# Reading a minibinder interface, swap by swap

The starting design is a 73-residue minibinder whose three helices sit against a loop-rich face of a DUF7448 domain-containing protein.

Target: MGNITFETLLGLTIARITGLEVGSDDVVLLTECGRTFRMHHYRDCCEDVHLADITGDVADLIGSPILRAEEATSDASADVSDSSGTWTFYKLATRKGYVDIRWLGESNGYYSEAVDFEEVK

Starting design: NKNYKPISYKEADKIMKMTRDYLIKKGIKLTLKNFNFYLKIFLKKHGFAYKYMFGVAKPVRKKREALRRLLRQ

Modelled complex:
Amino acid sequence: MGNITFETLLGLTIARITGLEVGSDDVVLLTECGRTFRMHHYRDCCEDVHLADITGDVADLIGSPILRAEEATSDASADVSDSSGTWTFYKLATRKGYVDIRWLGESNGYYSEAVDFEEVK
Amino acid sequence: NKNYKPISYKEADKIMKMTRDYLIKKGIKLTLKNFNFYLKIFLKKHGFAYKYMFGVAKPVRKKREALRRLLRQ
Repeated sequence: MGNITFETLLGLTIARITGLEVGSDDVVLLTECGRTFRMHHYRDCCEDVHLADITGDVADLIGSPILRAEEATSDASADVSDSSGTWTFYKLATRKGYVDIRWLGESNGYYSEAVDFEEVK
Repeated sequence: NKNYKPISYKEADKIMKMTRDYLIKKGIKLTLKNFNFYLKIFLKKHGFAYKYMFGVAKPVRKKREALRRLLRQ
């Protein structure tokens, strides 16, 4: 039983990305080897987790092996009003360039604010 | 600021469920805004300050998030 982390993307070549846009709650990465990965949020109830910002040229991620795949989180409570908040940061890079992706998860503090990265079979 | 008492996790969990049940019963859409609006009302009614909720809930939430990562295929 293996853990899938964001670093699992290292060395893989992405053929297609869907849903990578501000406001999205579901991003799908299809690799050239036929593996599919997903960034989304398993809902507990009443939280709001969405893609908030993208910097870089997404086309730079396609057709070349991933050289950087990094995930970090930080507290977003100072950036939100009357809720609990978590920033999730993803960095992806190929020899063509890099793309930074930022998600915002908001809740009442009780429900999950995480972005869930997984491999889809 | 009012002198509301700190909330335990067990009390917070109970009021969370009460709030969710209320929204479902009344047919109120389960959004962050609607939930937090009624959550504040129910917390206040039981003598608890909304601001203590985040600190009490966060460790359990983070543990639950970590466990979900370990169990994913």

All three helices reach the target loop running from Asn108 to Ala114, and arginines along helix 3 pair with acidic target residues. Structures and effects alike come from computation, with no experiment behind them.

Each candidate is compared with the incumbent, the best design so far. Swapped residues are always the binder's, and the partners they touch are the target's.

## 1. What do Arg20Gln, Phe54Tyr and Arg72Tyr do?

Arg20 rests on target Cys45, and Phe54 on Ser83, Ser84 and Asn108. Arg72 touches Tyr42 and forms a salt bridge with Asp116.

Prediction: The swaps strongly destabilize the complex. No reliable pose emerges, so contacts cannot tell us why.

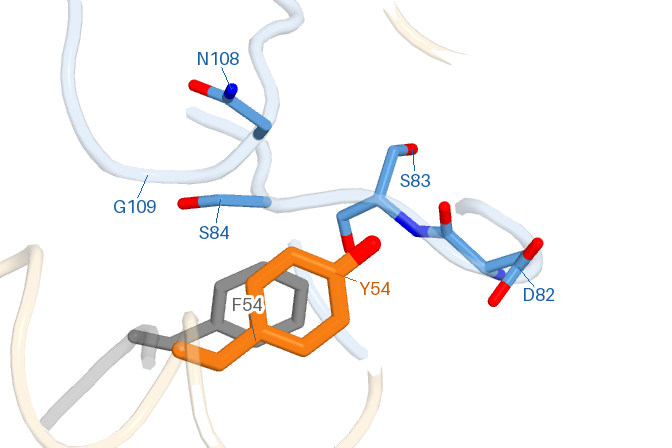
Phe54Tyr near target Ser83, Ser84 and Asn108, with old side chains gray, new ones orange and target residues blue. Dashes in these pictures mark polar contacts in a single prediction; a bond that most other predictions lack is treated as absent in the text.

## 2. How do Met16Tyr and Phe35His compare?

Met16, in helix 1, lies against target Asn108 and Tyr110. Phe35, in helix 2, meets Cys46, Asn108 and Tyr111.

Prediction: The effect is about neutral, and the incumbent stays. Both new residues hydrogen-bond to Asn108, but losses elsewhere, including binder Glu65's bond to Ser112, may offset that.

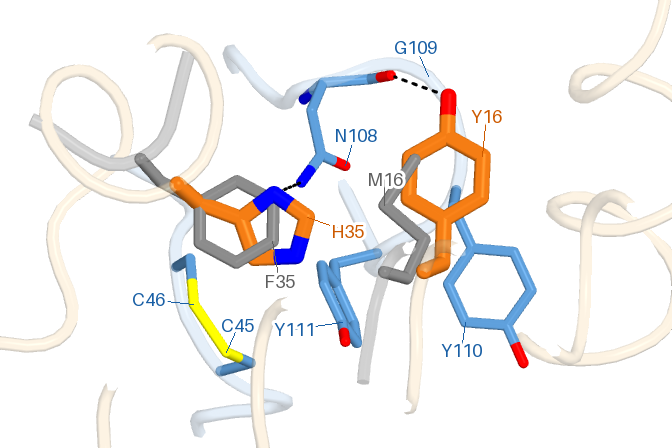
Phe35His and Met16Tyr beside target Cys46, Asn108, Tyr110 and Tyr111.

## 3. What about Lys58Asp, Arg64Glu and Arg69Phe?

These helix 3 residues form salt bridges with target Asp75, Asp44 and Glu71, respectively. Arg64 also bonds to Tyr110's backbone.

Prediction: The effect is strongly negative, with no dependable pose. Placing acids opposite acids plausibly causes repulsion.

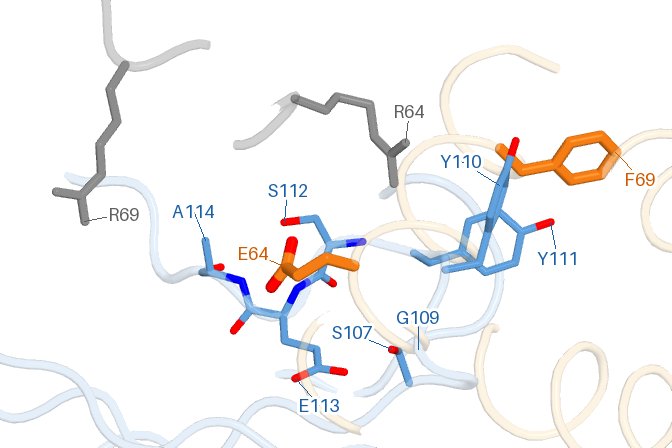
Arg64Glu and Arg69Phe overlaid on the earlier pose, near target Tyr110 and Ser112.

## 4. What happens with Phe35His and Asn36Thr?

Both original residues lean on target Asn108, and Phe35 also touches Cys46 and Tyr111.

Prediction: The pair stabilizes the complex and joins the incumbent. His35 keeps the Cys46 and Tyr111 packing and hydrogen-bonds to Asn108, while Thr36 only grazes the target. A polar ring may suit Asn108's amide, though neither swap is tested alone.

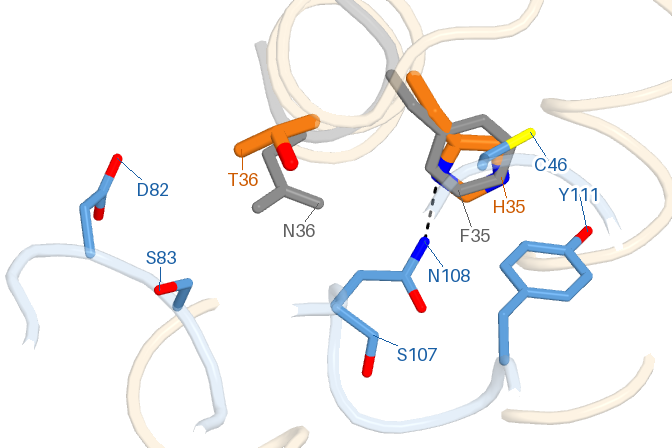
Phe35His and Asn36Thr around target Cys46, Asn108 and Tyr111.

## 5. Where do Leu32Gly, Tyr50His, Arg69Asn and Arg72Glu lead?

Leu32 covers target Glu47, Glu106 and Ser107, and Tyr50 bonds to Asp82's backbone. Arg69 now just brushes Asn3, while Arg72 pairs with Asp116 and Glu118.

Prediction: The set should hurt badly, and its placement is uncertain. Glycine offers no side chain for packing, and Glu72 would face acids; either could contribute.

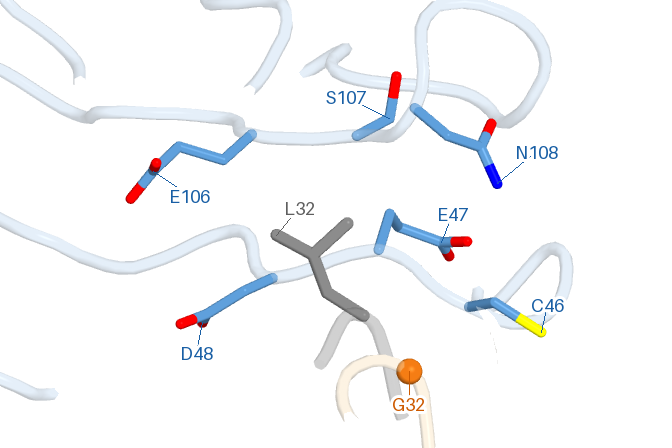
Leu32Gly overlaid on the earlier pose, near target Glu47, Glu106 and Ser107.

## 6. What follows from Arg20Lys, Glu65Asp and Arg69Asn?

Arg20 touches target Cys45, and Arg69 skims Asn3. Glu65 rests on Ser112 and bonds to Glu113's backbone.

Prediction: The complex is greatly destabilized. Lys20 still meets Cys45, and Asn69 has no lasting partner. Asp65 bonds to Ser112 but loses Glu113, perhaps because it is too short.

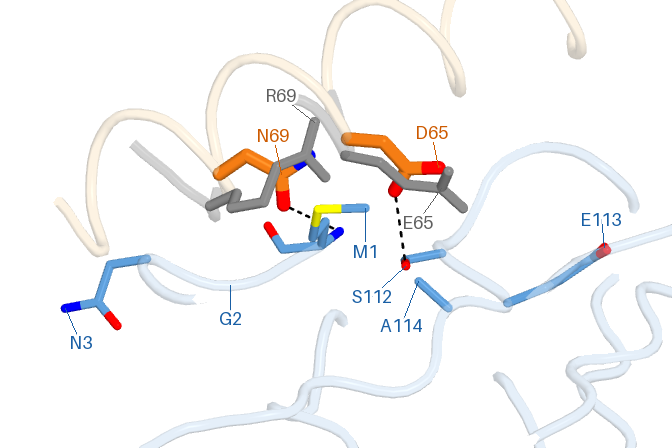
Glu65Asp and Arg69Asn near target Asn3, Ser112 and Glu113.

## 7. How do Met16Tyr, Phe54Val, Leu67Glu and Arg69Lys fare?

Met16 contacts target Asn108 and Tyr110, and Phe54 contacts Ser83 and Asn108. Leu67 has no regular partner, and Arg69 hardly reaches Asn3.

Prediction: The effect is positive, and all four carry forward. Tyr16 adds a hydrogen bond to Asn108's backbone, Val54 touches Asn108, Lys69 pairs with Glu71, and Glu67 stays unengaged. The added polar contacts may help, but Met16Tyr also appears in the neutral candidate 2, so credit is unclear.

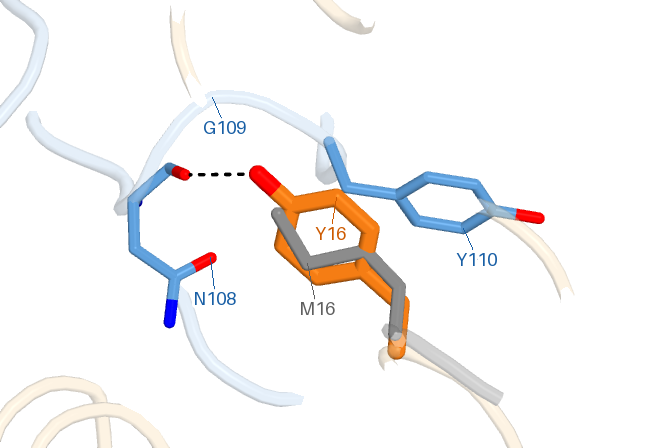
Met16Tyr beside target Asn108, Gly109 and Tyr110.

## 8. What comes of Leu32Phe, Lys58His, Arg61Asp and Leu71Ser?

Leu32 spans target Glu47 and Glu106 through Asn108. Lys58 pairs with Asp75, and Arg61 lies along Tyr110 through Glu113, forming a salt bridge with the latter. Leu71 has no steady partner.

Prediction: A large negative effect, with no trustworthy pose. Reversing the charge opposite Glu113 is a reasonable suspect.

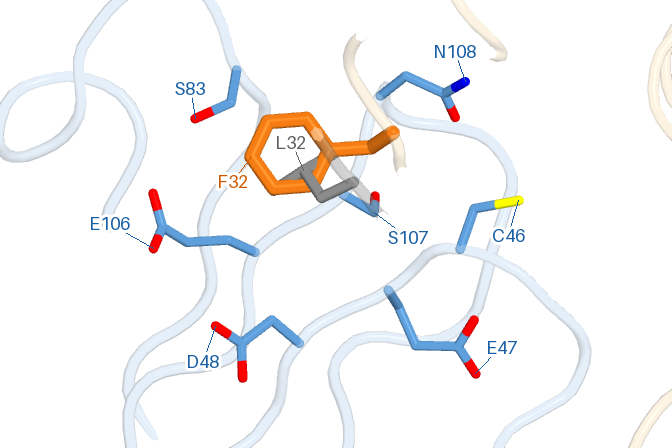
Leu32Phe near target Glu106, Ser107 and Asn108.

## 9. What do Tyr50Arg, Val54Asp and Glu65Asn change?

Tyr50 packs against target Asp82 and Asn108, and Val54 against Asn108. Glu65 meets Ser112, Ala114 and Glu113's backbone.

Prediction: These swaps are expected to hurt considerably. Arg50 keeps the bond to Asp82's backbone but not the packing, Asp54 disengages, and Asn65 holds only Ser112. Thinner packing probably contributes.

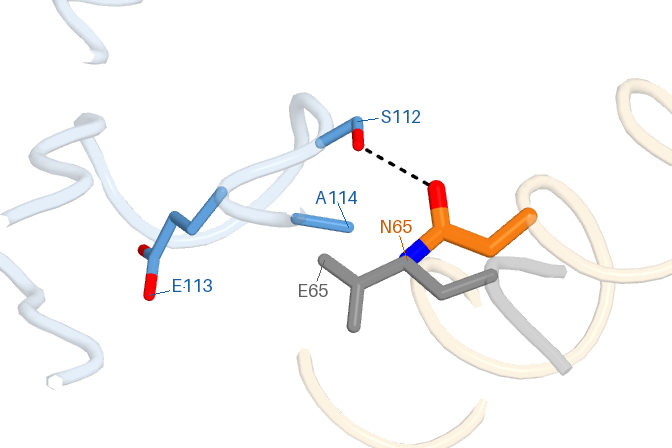
Glu65Asn beside target Ser112, Glu113 and Ala114.

## 10. What about Asp13Val, Tyr16Leu, Leu39Ser and Tyr50Lys?

Asp13 hydrogen-bonds to target Tyr110. Tyr16, Leu39 and Tyr50 all touch Asn108, and Tyr50 also holds Asp82.

Prediction: The swaps sharply destabilize the complex, leaving its geometry in doubt. Valine and leucine side chains cannot hydrogen-bond, which may weaken helix 1's hold.

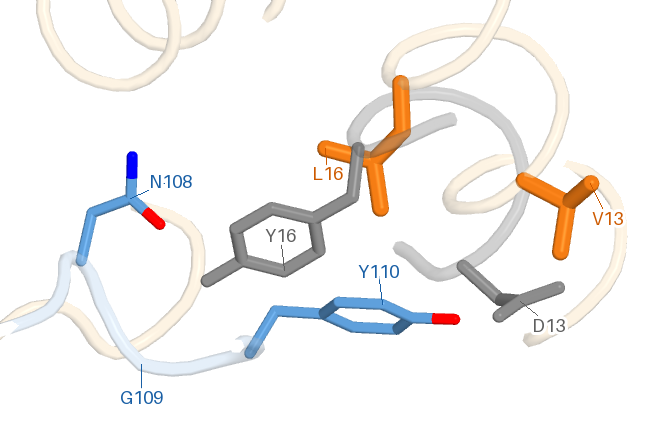
Tyr16Leu and Asp13Val overlaid on the earlier pose, near target Asn108 and Tyr110.

## 11. Do Tyr9Thr, Lys10Glu and Phe42Leu matter?

Binder Tyr9 touches target Tyr110, while binder Lys10 and Phe42 make no lasting contact.

Prediction: The trio is expected to help and enters the incumbent. None of the new residues steadily touches the target, so the benefit may be indirect. Binder Tyr16 and His35 gain hydrogen bonds to Tyr111, although Lys58 loses its salt bridge.

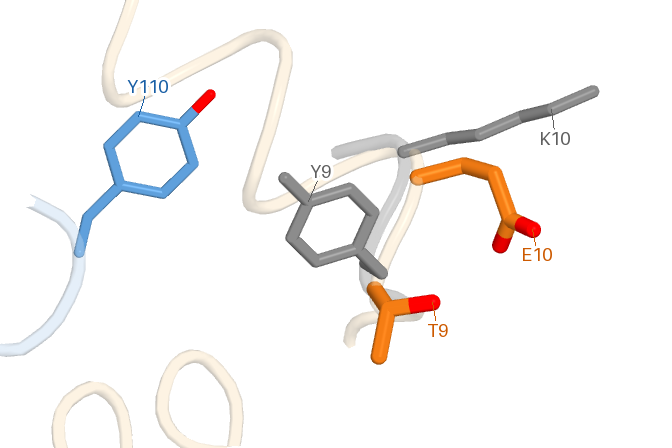
Tyr9Thr and Lys10Glu near target Tyr110.

## 12. What happens with His35Phe, Thr36Asn, Val54Pro and Arg72Lys?

His35 bonds to target Asn108 and Tyr111, and Thr36 to Asn108. Val54 rests on Ser83 and Ser84, while Arg72 meets Tyr42 and Asp116.

Prediction: The effect is heavily negative. Asn36 and Lys72 keep their partners, but Phe35 packs without hydrogen-bonding and Pro54 makes only glancing contact. The missing bonds may matter, and proline may strain helix 3.

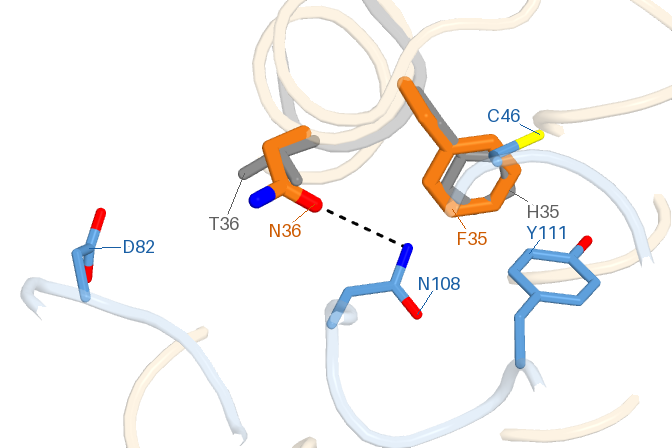
His35Phe and Thr36Asn among target Cys46, Asn108 and Tyr111.

## 13. How do Tyr16Glu and Arg64Lys play out?

Tyr16 engages target Asn108, Tyr110 and Tyr111. Arg64 pairs with Asp44, lies against Tyr110 and bonds to its backbone.

Prediction: The pair substantially destabilizes the complex. Glu16 bonds to Tyr111 but leaves Asn108, and binder His35 loses Tyr111. Lys64 keeps its polar contacts without the Tyr110 packing. A looser fit around this loop is the likely cost.

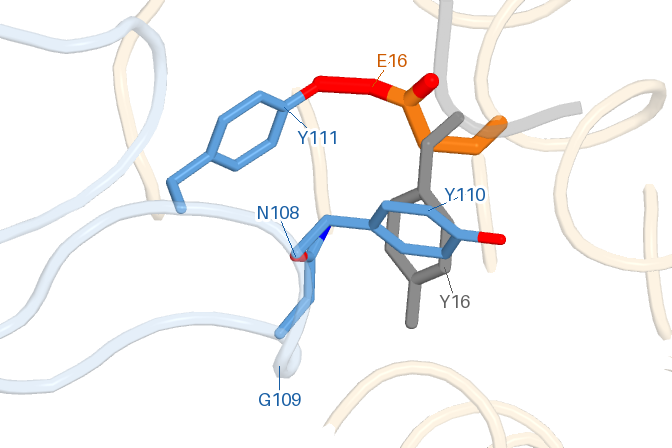
Tyr16Glu beside target Asn108, Tyr110 and Tyr111.

## 14. Where do Arg20His, Leu32Gln, Arg61Ala and Arg72Met lead?

Arg20 touches target Cys45, and Leu32 covers Glu106 through Asn108. Arg61 lines the Tyr110 loop and pairs with Glu113, while Arg72 pairs with Asp116.

Prediction: The set should hurt severely, and no convincing pose appears. Alanine could replace neither Arg61's reach nor its charge, though the other swaps may share the blame.

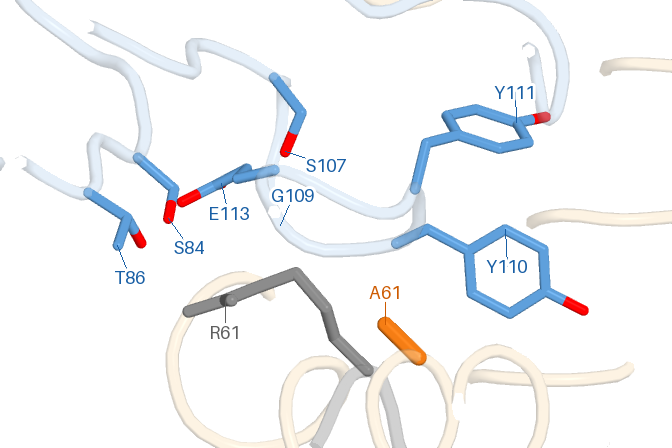
Arg61Ala near target Tyr110, Tyr111 and Glu113.

## 15. What do Leu32Phe and Arg72His do?

Leu32 sits on target Glu106, Ser107 and Asn108. Arg72 touches Tyr42 and pairs with Asp116.

Prediction: Stability is essentially unchanged, so the incumbent remains. His72 keeps Tyr42 but loses the salt bridge. Phe32 adds Ser83 packing and a backbone hydrogen bond with Cys46, possibly compensating.

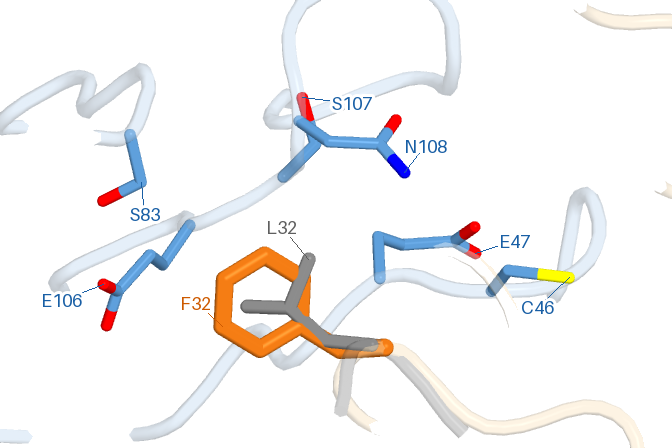
Leu32Phe among target Cys46, Ser83, Glu106 and Asn108.

## 16. What follows from Tyr16Met and Val54Pro?

Tyr16 bonds to target Asn108 and Tyr111 and touches Tyr110. Val54 contacts Ser83 and Ser84.

Prediction: The effect is negative. Met16 retains the packing but loses the bond to Asn108's backbone, while Pro54 trades the serines for Asn108. The lost bond or a strained helix could be responsible.

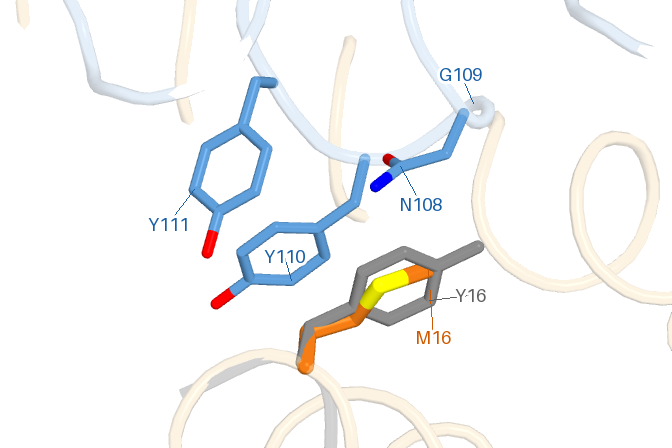
Tyr16Met beside target Asn108, Tyr110 and Tyr111.

## 17. How do Tyr50Arg and Glu65His compare?

Tyr50 holds target Asp82 and Asn108. Glu65 touches Ser112 and Ala114 and bonds to Glu113's backbone.

Prediction: The complex is markedly destabilized. Arg50 again keeps only its bond to Asp82's backbone. His65 bonds to Ser112 and Asp116 but leaves Glu113 and Ala114. These losses echo candidate 9, suggesting that they matter.

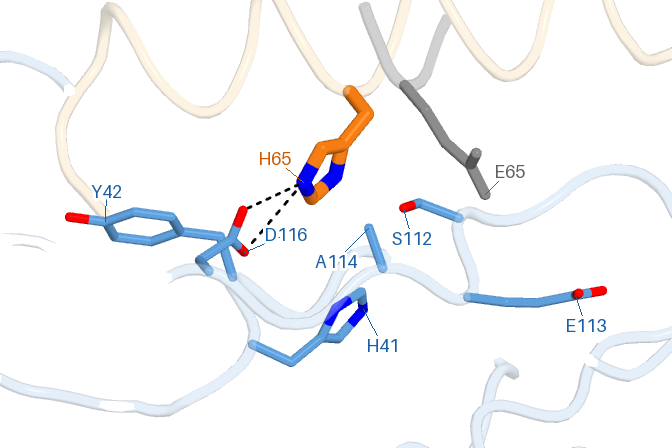
Glu65His near target Ser112, Glu113 and Asp116.

## 18. What about Glu10Ser, Tyr16Met and Thr31Asp?

Glu10 has no steady partner, Tyr16 bonds to target Asn108 and Tyr111, and loop residue Thr31 grazes Cys46.

Prediction: These swaps are expected to hurt a great deal. Met16 packs but makes neither hydrogen bond, Ser10 stays unengaged, and Asp31 skims Arg43 and Cys46. The lost bonds may contribute, but contacts do not fully explain the size.

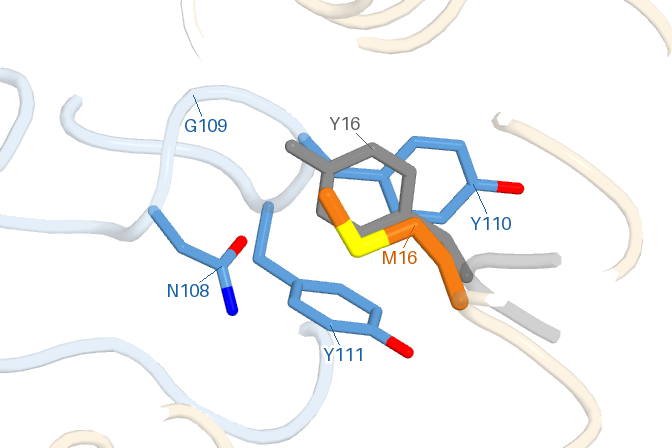
Tyr16Met near target Asn108, Gly109, Tyr110 and Tyr111.

## 19. What comes of Thr36Asn and Arg72Lys?

Thr36 hydrogen-bonds to target Asn108, while Arg72 meets Tyr42 and Asp116.

Prediction: The effect is strongly negative. Asn36 scarcely reaches Asn108, Lys72 loses Asp116, and binder Lys40 and Tyr50 loosen from Asp82. Candidate 15 tolerates losing the Asp116 bridge, so the combined losses are a likelier explanation.

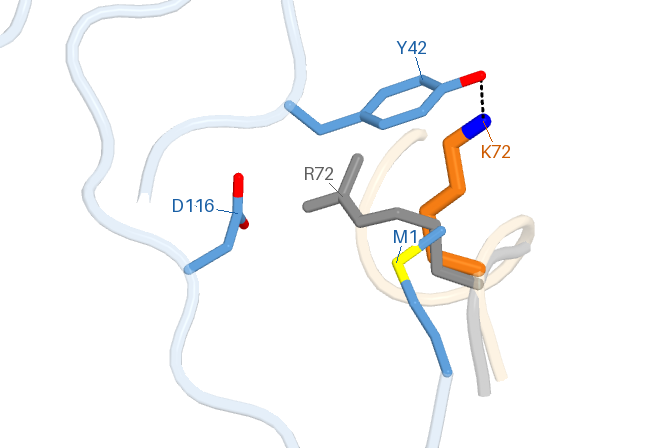
Arg72Lys near target Tyr42 and Asp116.

## What this target wants

The best design is candidate 11, which is predicted to form a far more stable complex than the start, with a confidently modelled interface. It carries Tyr9Thr, Lys10Glu, Met16Tyr, Phe35His, Asn36Thr, Phe42Leu, Phe54Val, Leu67Glu and Arg69Lys.

Final design: NKNYKPISTEEADKIYKMTRDYLIKKGIKLTLKNHTFYLKILLKKHGFAYKYMVGVAKPVRKKREAERKLLRQ

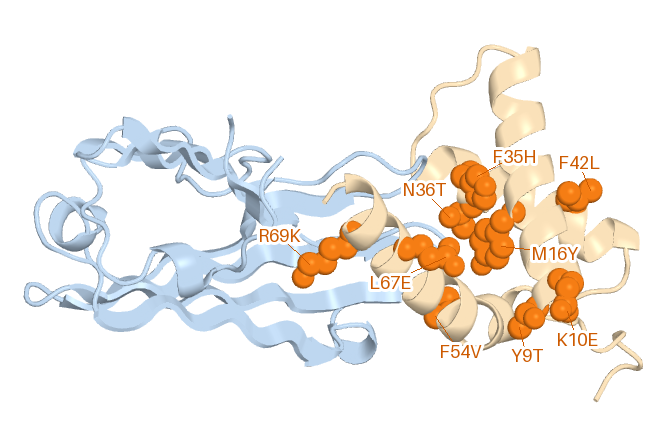
The final complex, with the target pale blue, the binder pale orange and changed side chains as orange spheres.

Because swaps come in groups, lessons about single positions remain inferences. The predictions favor surrounding target Asn108, Tyr110 and Tyr111 with side chains that both pack and hydrogen-bond: binder Asp13, Tyr16 and His35, supported by Thr36. They also favor a bulky hydrophobe at binder position 32, tyrosine at 50 against target Asp82, and a compact valine at 54.

Along helix 3, the preferred pattern is arginine at 61, 64, 68 and 72, facing target Glu113, Asp44 and Asp116, with glutamate at 65 reaching Glu113's backbone. The predictions argue against acids opposite those acidic residues, proline at 54, shorter side chains at 65, and giving up the rings at 16 and 50.